# A minibinder against 3-isopropylmalate dehydratase

The surface this binder covers on 3-isopropylmalate dehydratase from Oscillospiraceae is built from helices and nearby loops. Much of it is aliphatic and aromatic, with polar and positively charged side chains among the nonpolar ones.

Target sequence: MTGKAIVLGDNVSGDQIIGGNRLAGVNSEADAVPYLFEACRSDFASVYKEGDILAAGENFGCGSSREQIIPVMRAAGIRCVVARSFSRHFYRSGINMGVLPLECDAKIRDGDTVTVDLEHSRIQVNDCAPVGFTPFPKQVLGYISEGGLLNYYKKHHTLK

Starting minibinder, 82 residues: PSEEARAILKALRETYEEYKKTKSEKVKAALLEKAEKLINQLKEAEKDDEEIQELVDLMRWYFNVFDSPDVMLVIVEGLMNQ

Folding the sequences together gives this model.
């Protein structure tokens, strides 16, 4: 995966990803997409293009434990988030619902070109040396590509 | 899986089915402690089967990031069918 970095900050809470009032006011996840990150990155809707890489600091997804934020992020085309750390709830929900939480200490500036190598668990920022991220089991990467383990097992009837 | 491993997997299934039914946080915590012990027992029971060991390691990984008993039940079912 290769894309341009859109930088968020530290402690991006569930409410900063999308406000609870916005989730309550829509009939589908797609309808909430325009409001993503409006509270912490107000230009997000105008600058984000599918394939762009979100880059955050500490505790991405802290605070609220609303599972609905992951489907909204996926509906926008978001497939991963690079952050120094994630809340436990977001880390689990991202894996289960198919937004990869890439835990990595890489320094990323707004507009940097970010290349994600899932096979080798590395991130390359521009032409810099790659930085490792916390690896996922290979089977989990396969499940995530199909929308999570439950969807994978429903389709394939095997863990392999 | 071996007869021993199948008995452990059956106990894991029962543990997570009870987890889904209870509203008590104290009972939930006790059931998760029981599940962890059963996963450890399963790993030892199948220590010589590399393919099953990989799936038990997967089960442990999901246990550590656990937020869904349905995920764990799917893994139990998948191991039963090996």
């Amino acid at each position: 995966m290769t894309g341009k970095a859109i930088v968020l900050g530290d402690n991006v809470s569930g409410d900063q990803i999308i406000g609870g009032n916005r989730l309550a006011g829509v009939n589908s996840e797609a309808d909430a997409v325009p409001y993503l990150f409006e509270a912490c990155r107000s230009d997000f809707a105008s600058v984000y293009k599918e394939g762009d890489i979100l880059a955050a600091g500490e505790n991405f997804g802290c605070g609220s434990s609303r599972e609905q934020i992951i489907p909204v992020m996926r509906a926008a085309g978001i497939r991963c988030v690079v952050a120094r750390s994630f809340s436990r709830h977001f880390y689990r929900s991202g894996i289960n619902m198919g937004v990869l939480p890439l835990e990595c200490d890489a320094k990323i500036r707004d507009g940097d070109t970010v290349t994600v190598d899932l096979e080798h668990s590395r991130i390359q920022v521009n032409d810099c040396a790659p930085v490792g991220f916390t690896p996922f089991p290979k089977q989990v990467l396969g499940y995530i590509s199909e929308g999570g383990l439950l969807n994978y097992y429903k389709k394939h009837h095997t863990l392999k | 899986p071996s007869e021993e491993a199948r008995a452990i997997l059956k106990a894991l299934r029962e543990t997570y089915e009870e987890y889904k039914k209870t509203k008590s946080e104290k009972v939930k915590a006790a059931l998760l402690e029981k599940a962890e012990k059963l996963i450890n027992q399963l790993k030892e029971a199948e220590k010589d089967d590399e393919e099953i060991q990989e799936l038990v390691d997967l089960m442990r990984w999901y246990f550590n990031v656990f937020d869904s008993p349905d995920v764990m039940l799917v893994i139990v079912e998948g191991l039963m069918n090996q």

Nothing here has been measured at the bench: the structures and all effects on binding are a model's predictions.

One helical stretch of the target presents Tyr91, Arg92, Ile95 and Asn96. Another part of its chain supplies Phe136 and Pro137 in a loop, then the helical residues Gln139, Val140, Tyr143, Leu149, Leu150 and Tyr153, and the loop residues Leu159 and Lys160. The binder meets them with helix 3, helix 4 and the connecting loop. Each step mutates the working design, meaning the best-ranked sequence so far, and is judged against it.

## Helix 3 beside the target's Pro137 and Tyr143

The first step, L58P in binder helix 3, is computed to be strongly unfavorable. Leu58 rests against the target's Gln139 and Tyr143, whereas the proline variant cannot be placed on the target with confidence. Proline lacks the amide hydrogen that a helical hydrogen bond needs, so it probably distorts a helix that carries much of the interface.

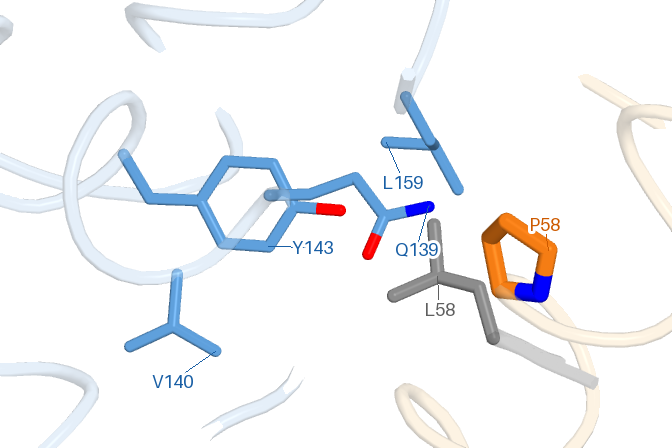
The L58P site, with the old side chain in gray, the new one in orange, and target residues Gln139, Val140, Tyr143 and Leu159 in blue. The close-ups each come from a single predicted structure, whose polar contacts are dashed; some don't hold up in repeat predictions, and the text doesn't count them.

One turn along, W61I makes predicted binding much weaker. The binder's Trp61 lies across the target's Ile95, Pro137 and Val140, bridging segments that are far apart in sequence. With isoleucine there, no reliable binding mode emerges. Both residues are hydrophobic, so what is missing is likely the reach and flat face of the indole.

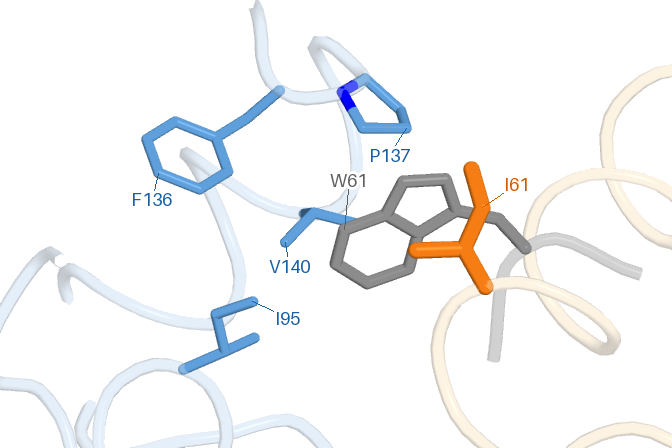
W61I, with the variant laid onto the earlier design's pose, beside target residues Ile95, Phe136, Pro137 and Val140.

## The edges near the target's Tyr153 and Arg92

In binder helix 4, E77L ranks far lower than the working design. Glu77 leans on the target's Tyr153, and the leucine variant has no well-defined position on the target. Leucine would seem a reasonable partner for an aromatic ring, and the contacts do not explain so large a loss. The position may simply suit a polar side chain.

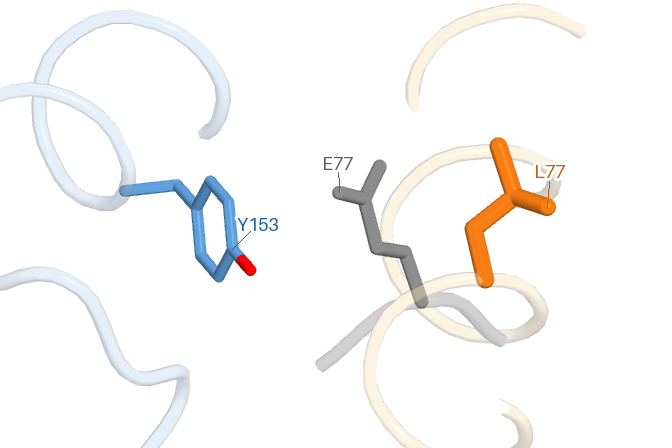
E77L next to the target's Tyr153.

D67F, in the binder's connecting loop, is predicted to improve binding and enters the working design. Aspartate and phenylalanine alike only graze the target's Arg92, so no new contact accounts for the gain. Nor does simple electrostatics, which would favor an acid near arginine. An effect on the loop's own conformation is one possibility.

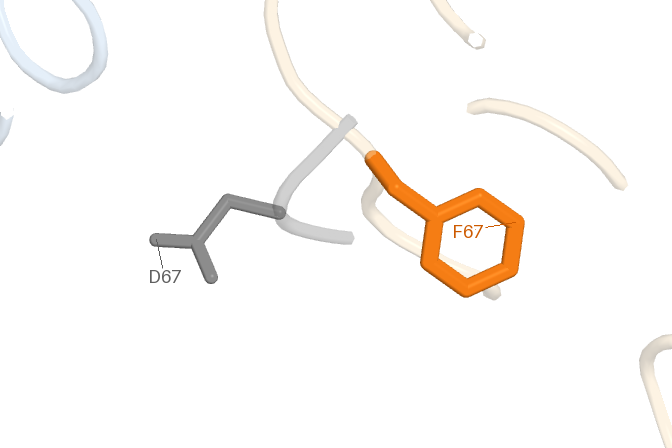
D67F, with the old binder laid onto the new pose and no target residue close enough to be drawn.

Back in helix 4, E77D leaves the ranking about where it was. The shorter aspartate keeps the charge, still sits against the target's Tyr153 and adds a hydrogen bond to it. Such a bond may be worth little where water can satisfy both partners. The working design keeps Glu77.

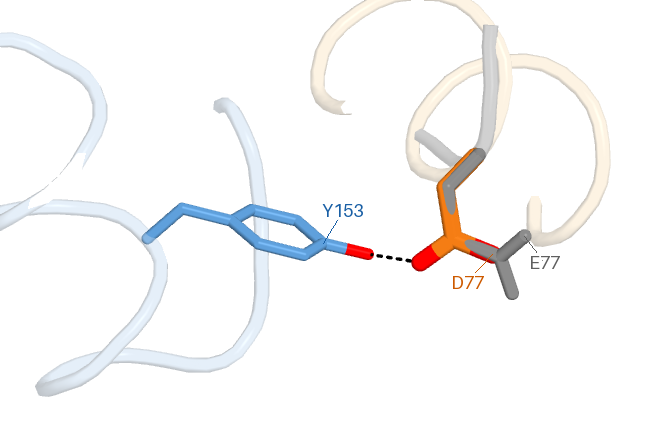
E77D alongside Tyr153 of the target.

The next step pairs E77T with L79I, both in helix 4, and gives a better predicted binder, so both are carried forward. Thr77 makes only glancing contact with the target's Tyr153, and binder residue 79 has no lasting contact as either leucine or isoleucine. Elsewhere on the helix, Val71 and Val74 gain packing against the target's Leu149, which suggests that the helix settles a little differently. Neither mutation is tested alone, so the credit cannot be assigned, but close packing of residue 77 on Tyr153 appears dispensable.

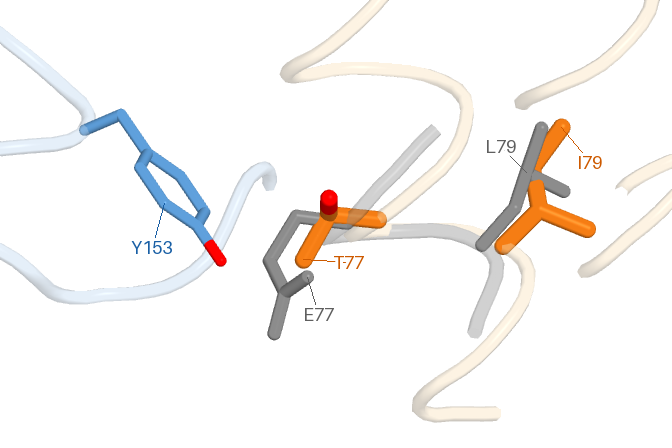
E77T and L79I, shown with the target's Tyr153.

## The patch around the target's Leu149

V71Y, early in binder helix 4, is predicted to impair binding severely. Val71 sits against the target's Leu149 and Leu150. Tyrosine retains those contacts and adds a hydrogen bond to the target's Asn96, while the target's Tyr153 gains packing from binder Thr77 and a hydrogen bond from binder Asn81. On contacts alone one would expect a gain. Perhaps a large ring with a polar tip fits poorly in a space suited to a small nonpolar group.

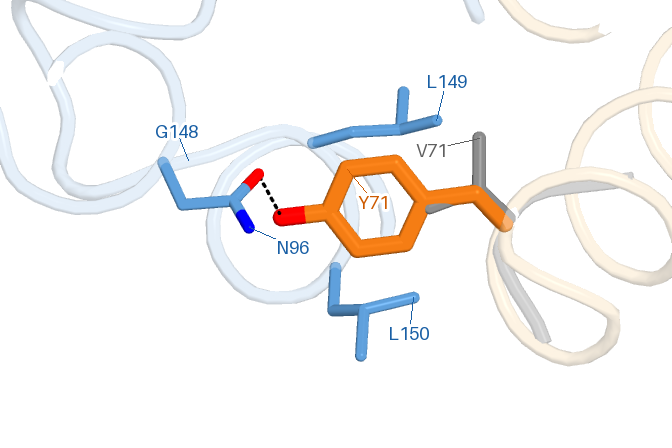
V71Y among target residues Asn96, Gly148, Leu149 and Leu150.

With Y62I in helix 3, the design becomes a much poorer predicted binder. The binder's Tyr62 spans the target's Val140, Tyr143 and Leu149, and the model finds no convincing placement for the isoleucine variant. As at position 61, a short, branched side chain probably cannot cover the surface that an aromatic ring does.

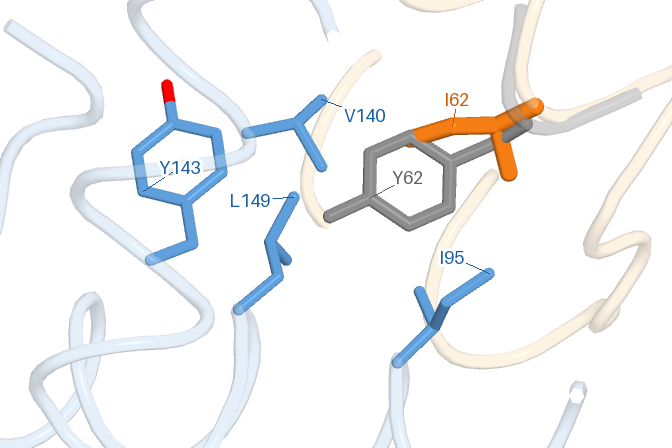
Y62I, with the variant superposed on the earlier design's pose, near target residues Ile95, Val140, Tyr143 and Leu149.

## The connecting loop and its flanking helices

The loop mutation F66A makes predicted binding much stronger and joins the working design. Phe66 lies against the target's Arg92 and Asn96. Ala66 still touches Arg92, picks up the target's Ile95, and forms a hydrogen bond to Asn96 through its backbone. The likely reading is that the bulky ring holds the loop off the target helix, while a methyl group lets the main chain come close enough to bond.

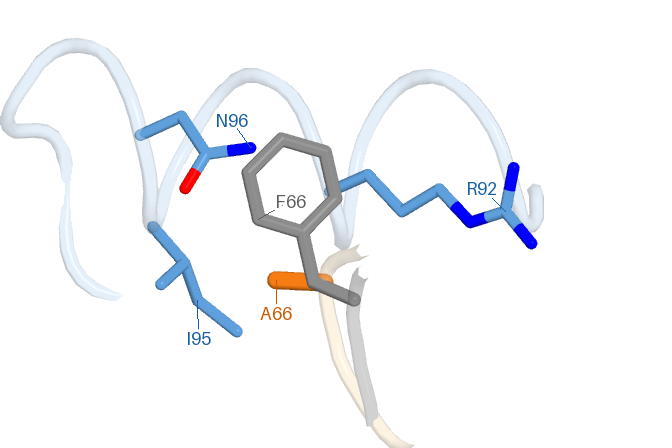
F66A facing the target's Arg92, Ile95 and Asn96.

D70E, near the start of helix 4, is computed to be roughly neutral. The binder's Asp70 rests on the target's Leu150, whereas the longer glutamate only brushes it. A carboxylate has little to offer a leucine, so loosening this contact plausibly costs little. Asp70 stays.

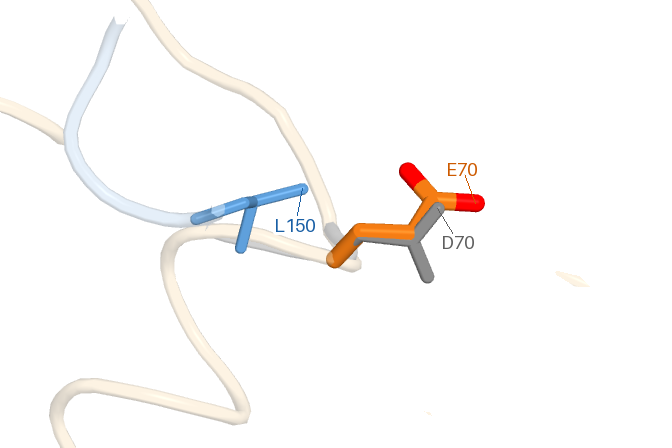
D70E beside the target's Leu150.

In helix 3, L55E ranks about level with the working design and is not kept. Glutamate lies against the target's Leu159 as leucine does, presumably through its methylene groups, and binder Asn81 gains a hydrogen bond to the target's Tyr153. Tolerance of a charge suggests that position 55 is partly exposed to solvent.

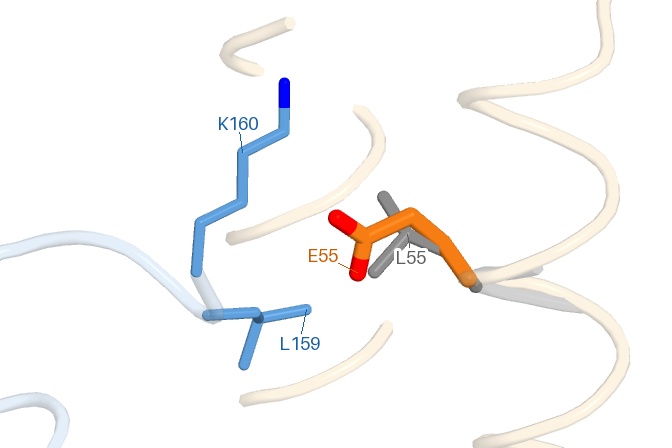
L55E with target residues Leu159 and Lys160.

Combining A66Q in the loop with V74F in helix 4 is computed to be highly unfavorable. In the working design, Ala66 nestles against the target's Arg92 and Ile95 with its backbone bonded to Asn96, and Val74 contacts the target's Leu150 and Tyr153. The double mutant yields no trustworthy complex. Each mutation enlarges a small side chain at the interface, so crowding is a reasonable guess, but either or both could be responsible.

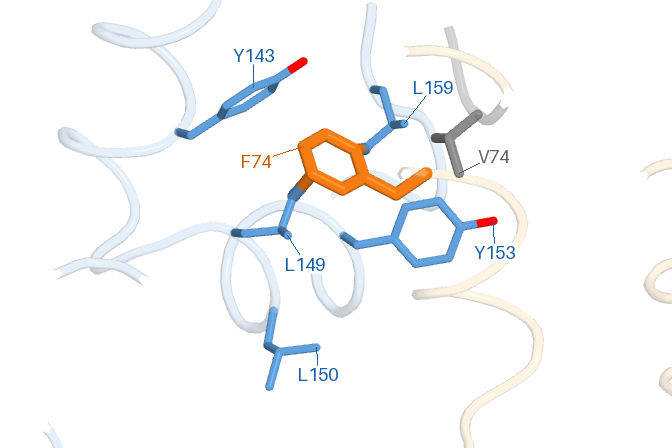
V74F with the target's Tyr143, Leu149, Leu150, Tyr153 and Leu159.

F67S, in the loop, leaves predicted binding essentially unchanged, and Phe67 is retained. Phenylalanine skims the target's Arg92 and Asn96, and serine skims only Arg92; binder Val71 also loses its contact with the target's Leu149. Since a small polar residue does about as well as the ring, the earlier gain from D67F may owe more to removing aspartate than to adding phenylalanine. The comparison is imperfect, because neighboring residue 66, among others, has changed in between.

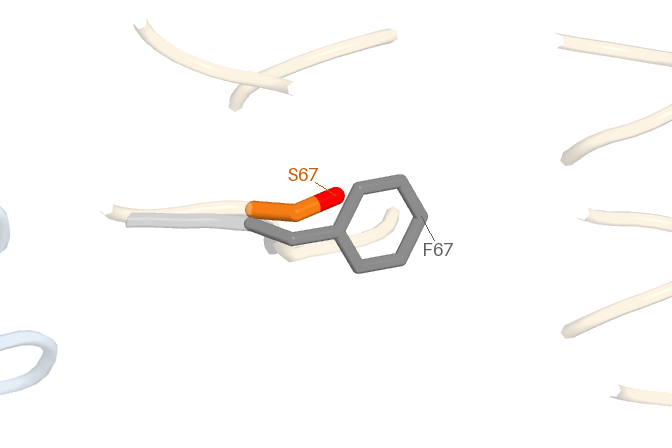
F67S, with no target residue near enough to be shown.

## The helical faces over the target's Tyr143 and Leu149

L58W in helix 3 together with V71N in helix 4 ranks lower. Leu58, which in the working design contacts the target's Tyr143, gives way to a tryptophan lying against the target's Pro137 and Gln139 instead. Asn71 keeps valine's contact with the target's Leu149, loses Leu150 and hydrogen-bonds to Asn96. Binder Thr77 and Asn81 also engage the target's Tyr153, by packing and by a hydrogen bond respectively. The new polar bonds may fail to repay the packing lost on Tyr143 and Leu150, though the effects of the two mutations cannot be separated.

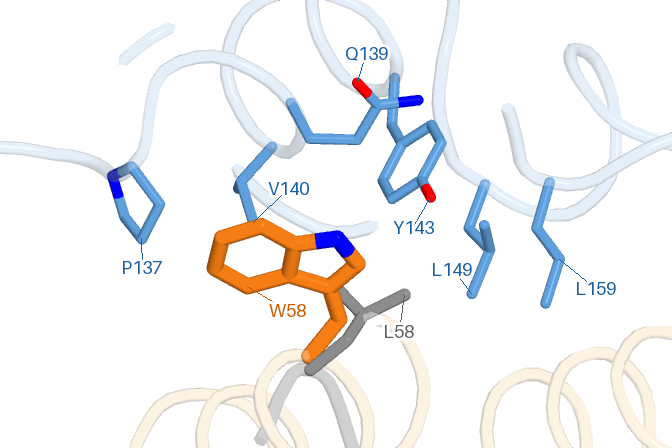
L58W amid target residues Pro137, Gln139, Val140, Tyr143, Leu149 and Leu159.

Predicted binding is far weaker with I75E in helix 4. The binder's Ile75 presses on the target's Leu149, and with glutamate the model no longer settles on a binding mode. Burying a carboxylate against leucine would strip away its water without supplying a countercharge, which is the probable cost.

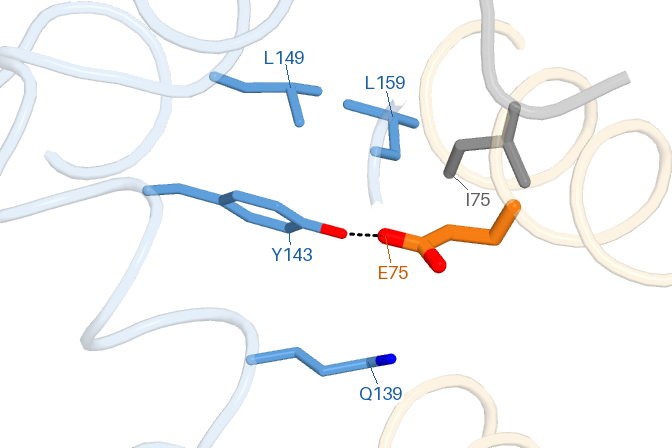
I75E near the target's Gln139, Tyr143, Leu149 and Leu159.

L58Q in helix 3 gives a predicted binder about as good as the working design, which keeps Leu58. Glutamine preserves the packing on the target's Tyr143, adds a hydrogen bond to it and reaches the target's Gln139. Binder Thr77 again packs against the target's Tyr153, and Asn81 hydrogen-bonds to it. Position 58 thus accepts a polar residue that is comfortable in a helix, supporting the idea that proline's problem lies in the backbone.

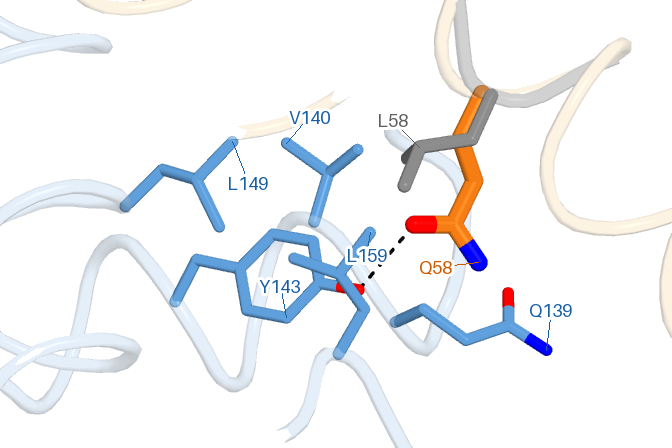
L58Q with target residues Gln139, Val140, Tyr143, Leu149 and Leu159.

## The interface as a whole

The best design carries F66A, D67F, E77T and L79I. It ranks far higher than the start, and its interface is predicted with confidence.

Final sequence: PSEEARAILKALRETYEEYKKTKSEKVKAALLEKAEKLINQLKEAEKDDEEIQELVDLMRWYFNVAFSPDVMLVIVTGIMNQ

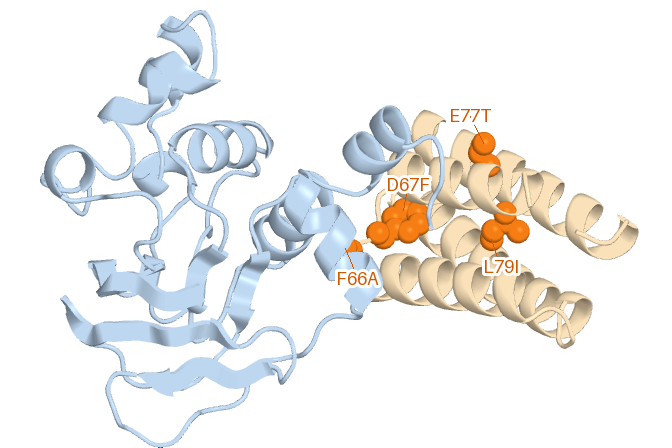
The whole final complex, with the target in pale blue, the binder in pale orange and the side chains that differ from the start as orange spheres.

On this target, the predictions favor a nonpolar center built from both binder helices. Helix 3 needs its aromatics: Trp61 over the target's Ile95, Phe136, Pro137 and Val140, and Tyr62 over Val140, Tyr143 and Leu149. Helix 4 does best with compact aliphatic residues, Val71 and Ile75, at the target's Leu149 and Leu150 patch. Val74, against the target's Leu150 and Tyr153, may belong with them, though it is never mutated alone. In the loop, alanine is favored at 66, where the backbone bonds to the target's Asn96.

The periphery is more forgiving. In the predictions, binder position 55 accepts glutamate, 58 glutamine, 67 serine and 70 either acid, while 77 fares best with polar residues. The binder's Glu51 forms a salt bridge with the target's Lys160, and its Val65 rests on the target's Tyr91, but neither is tested.

The predictions argue against proline in helix 3, isoleucine in place of either aromatic, a bulky ring at 66 or 71, a negative charge at 75, aspartate at 67 and leucine at 77. They also give little reason to chase side-chain hydrogen bonds. The one from binder Asn81 to the target's Tyr153 recurs in variants that rank level or lower, and the best design does without it.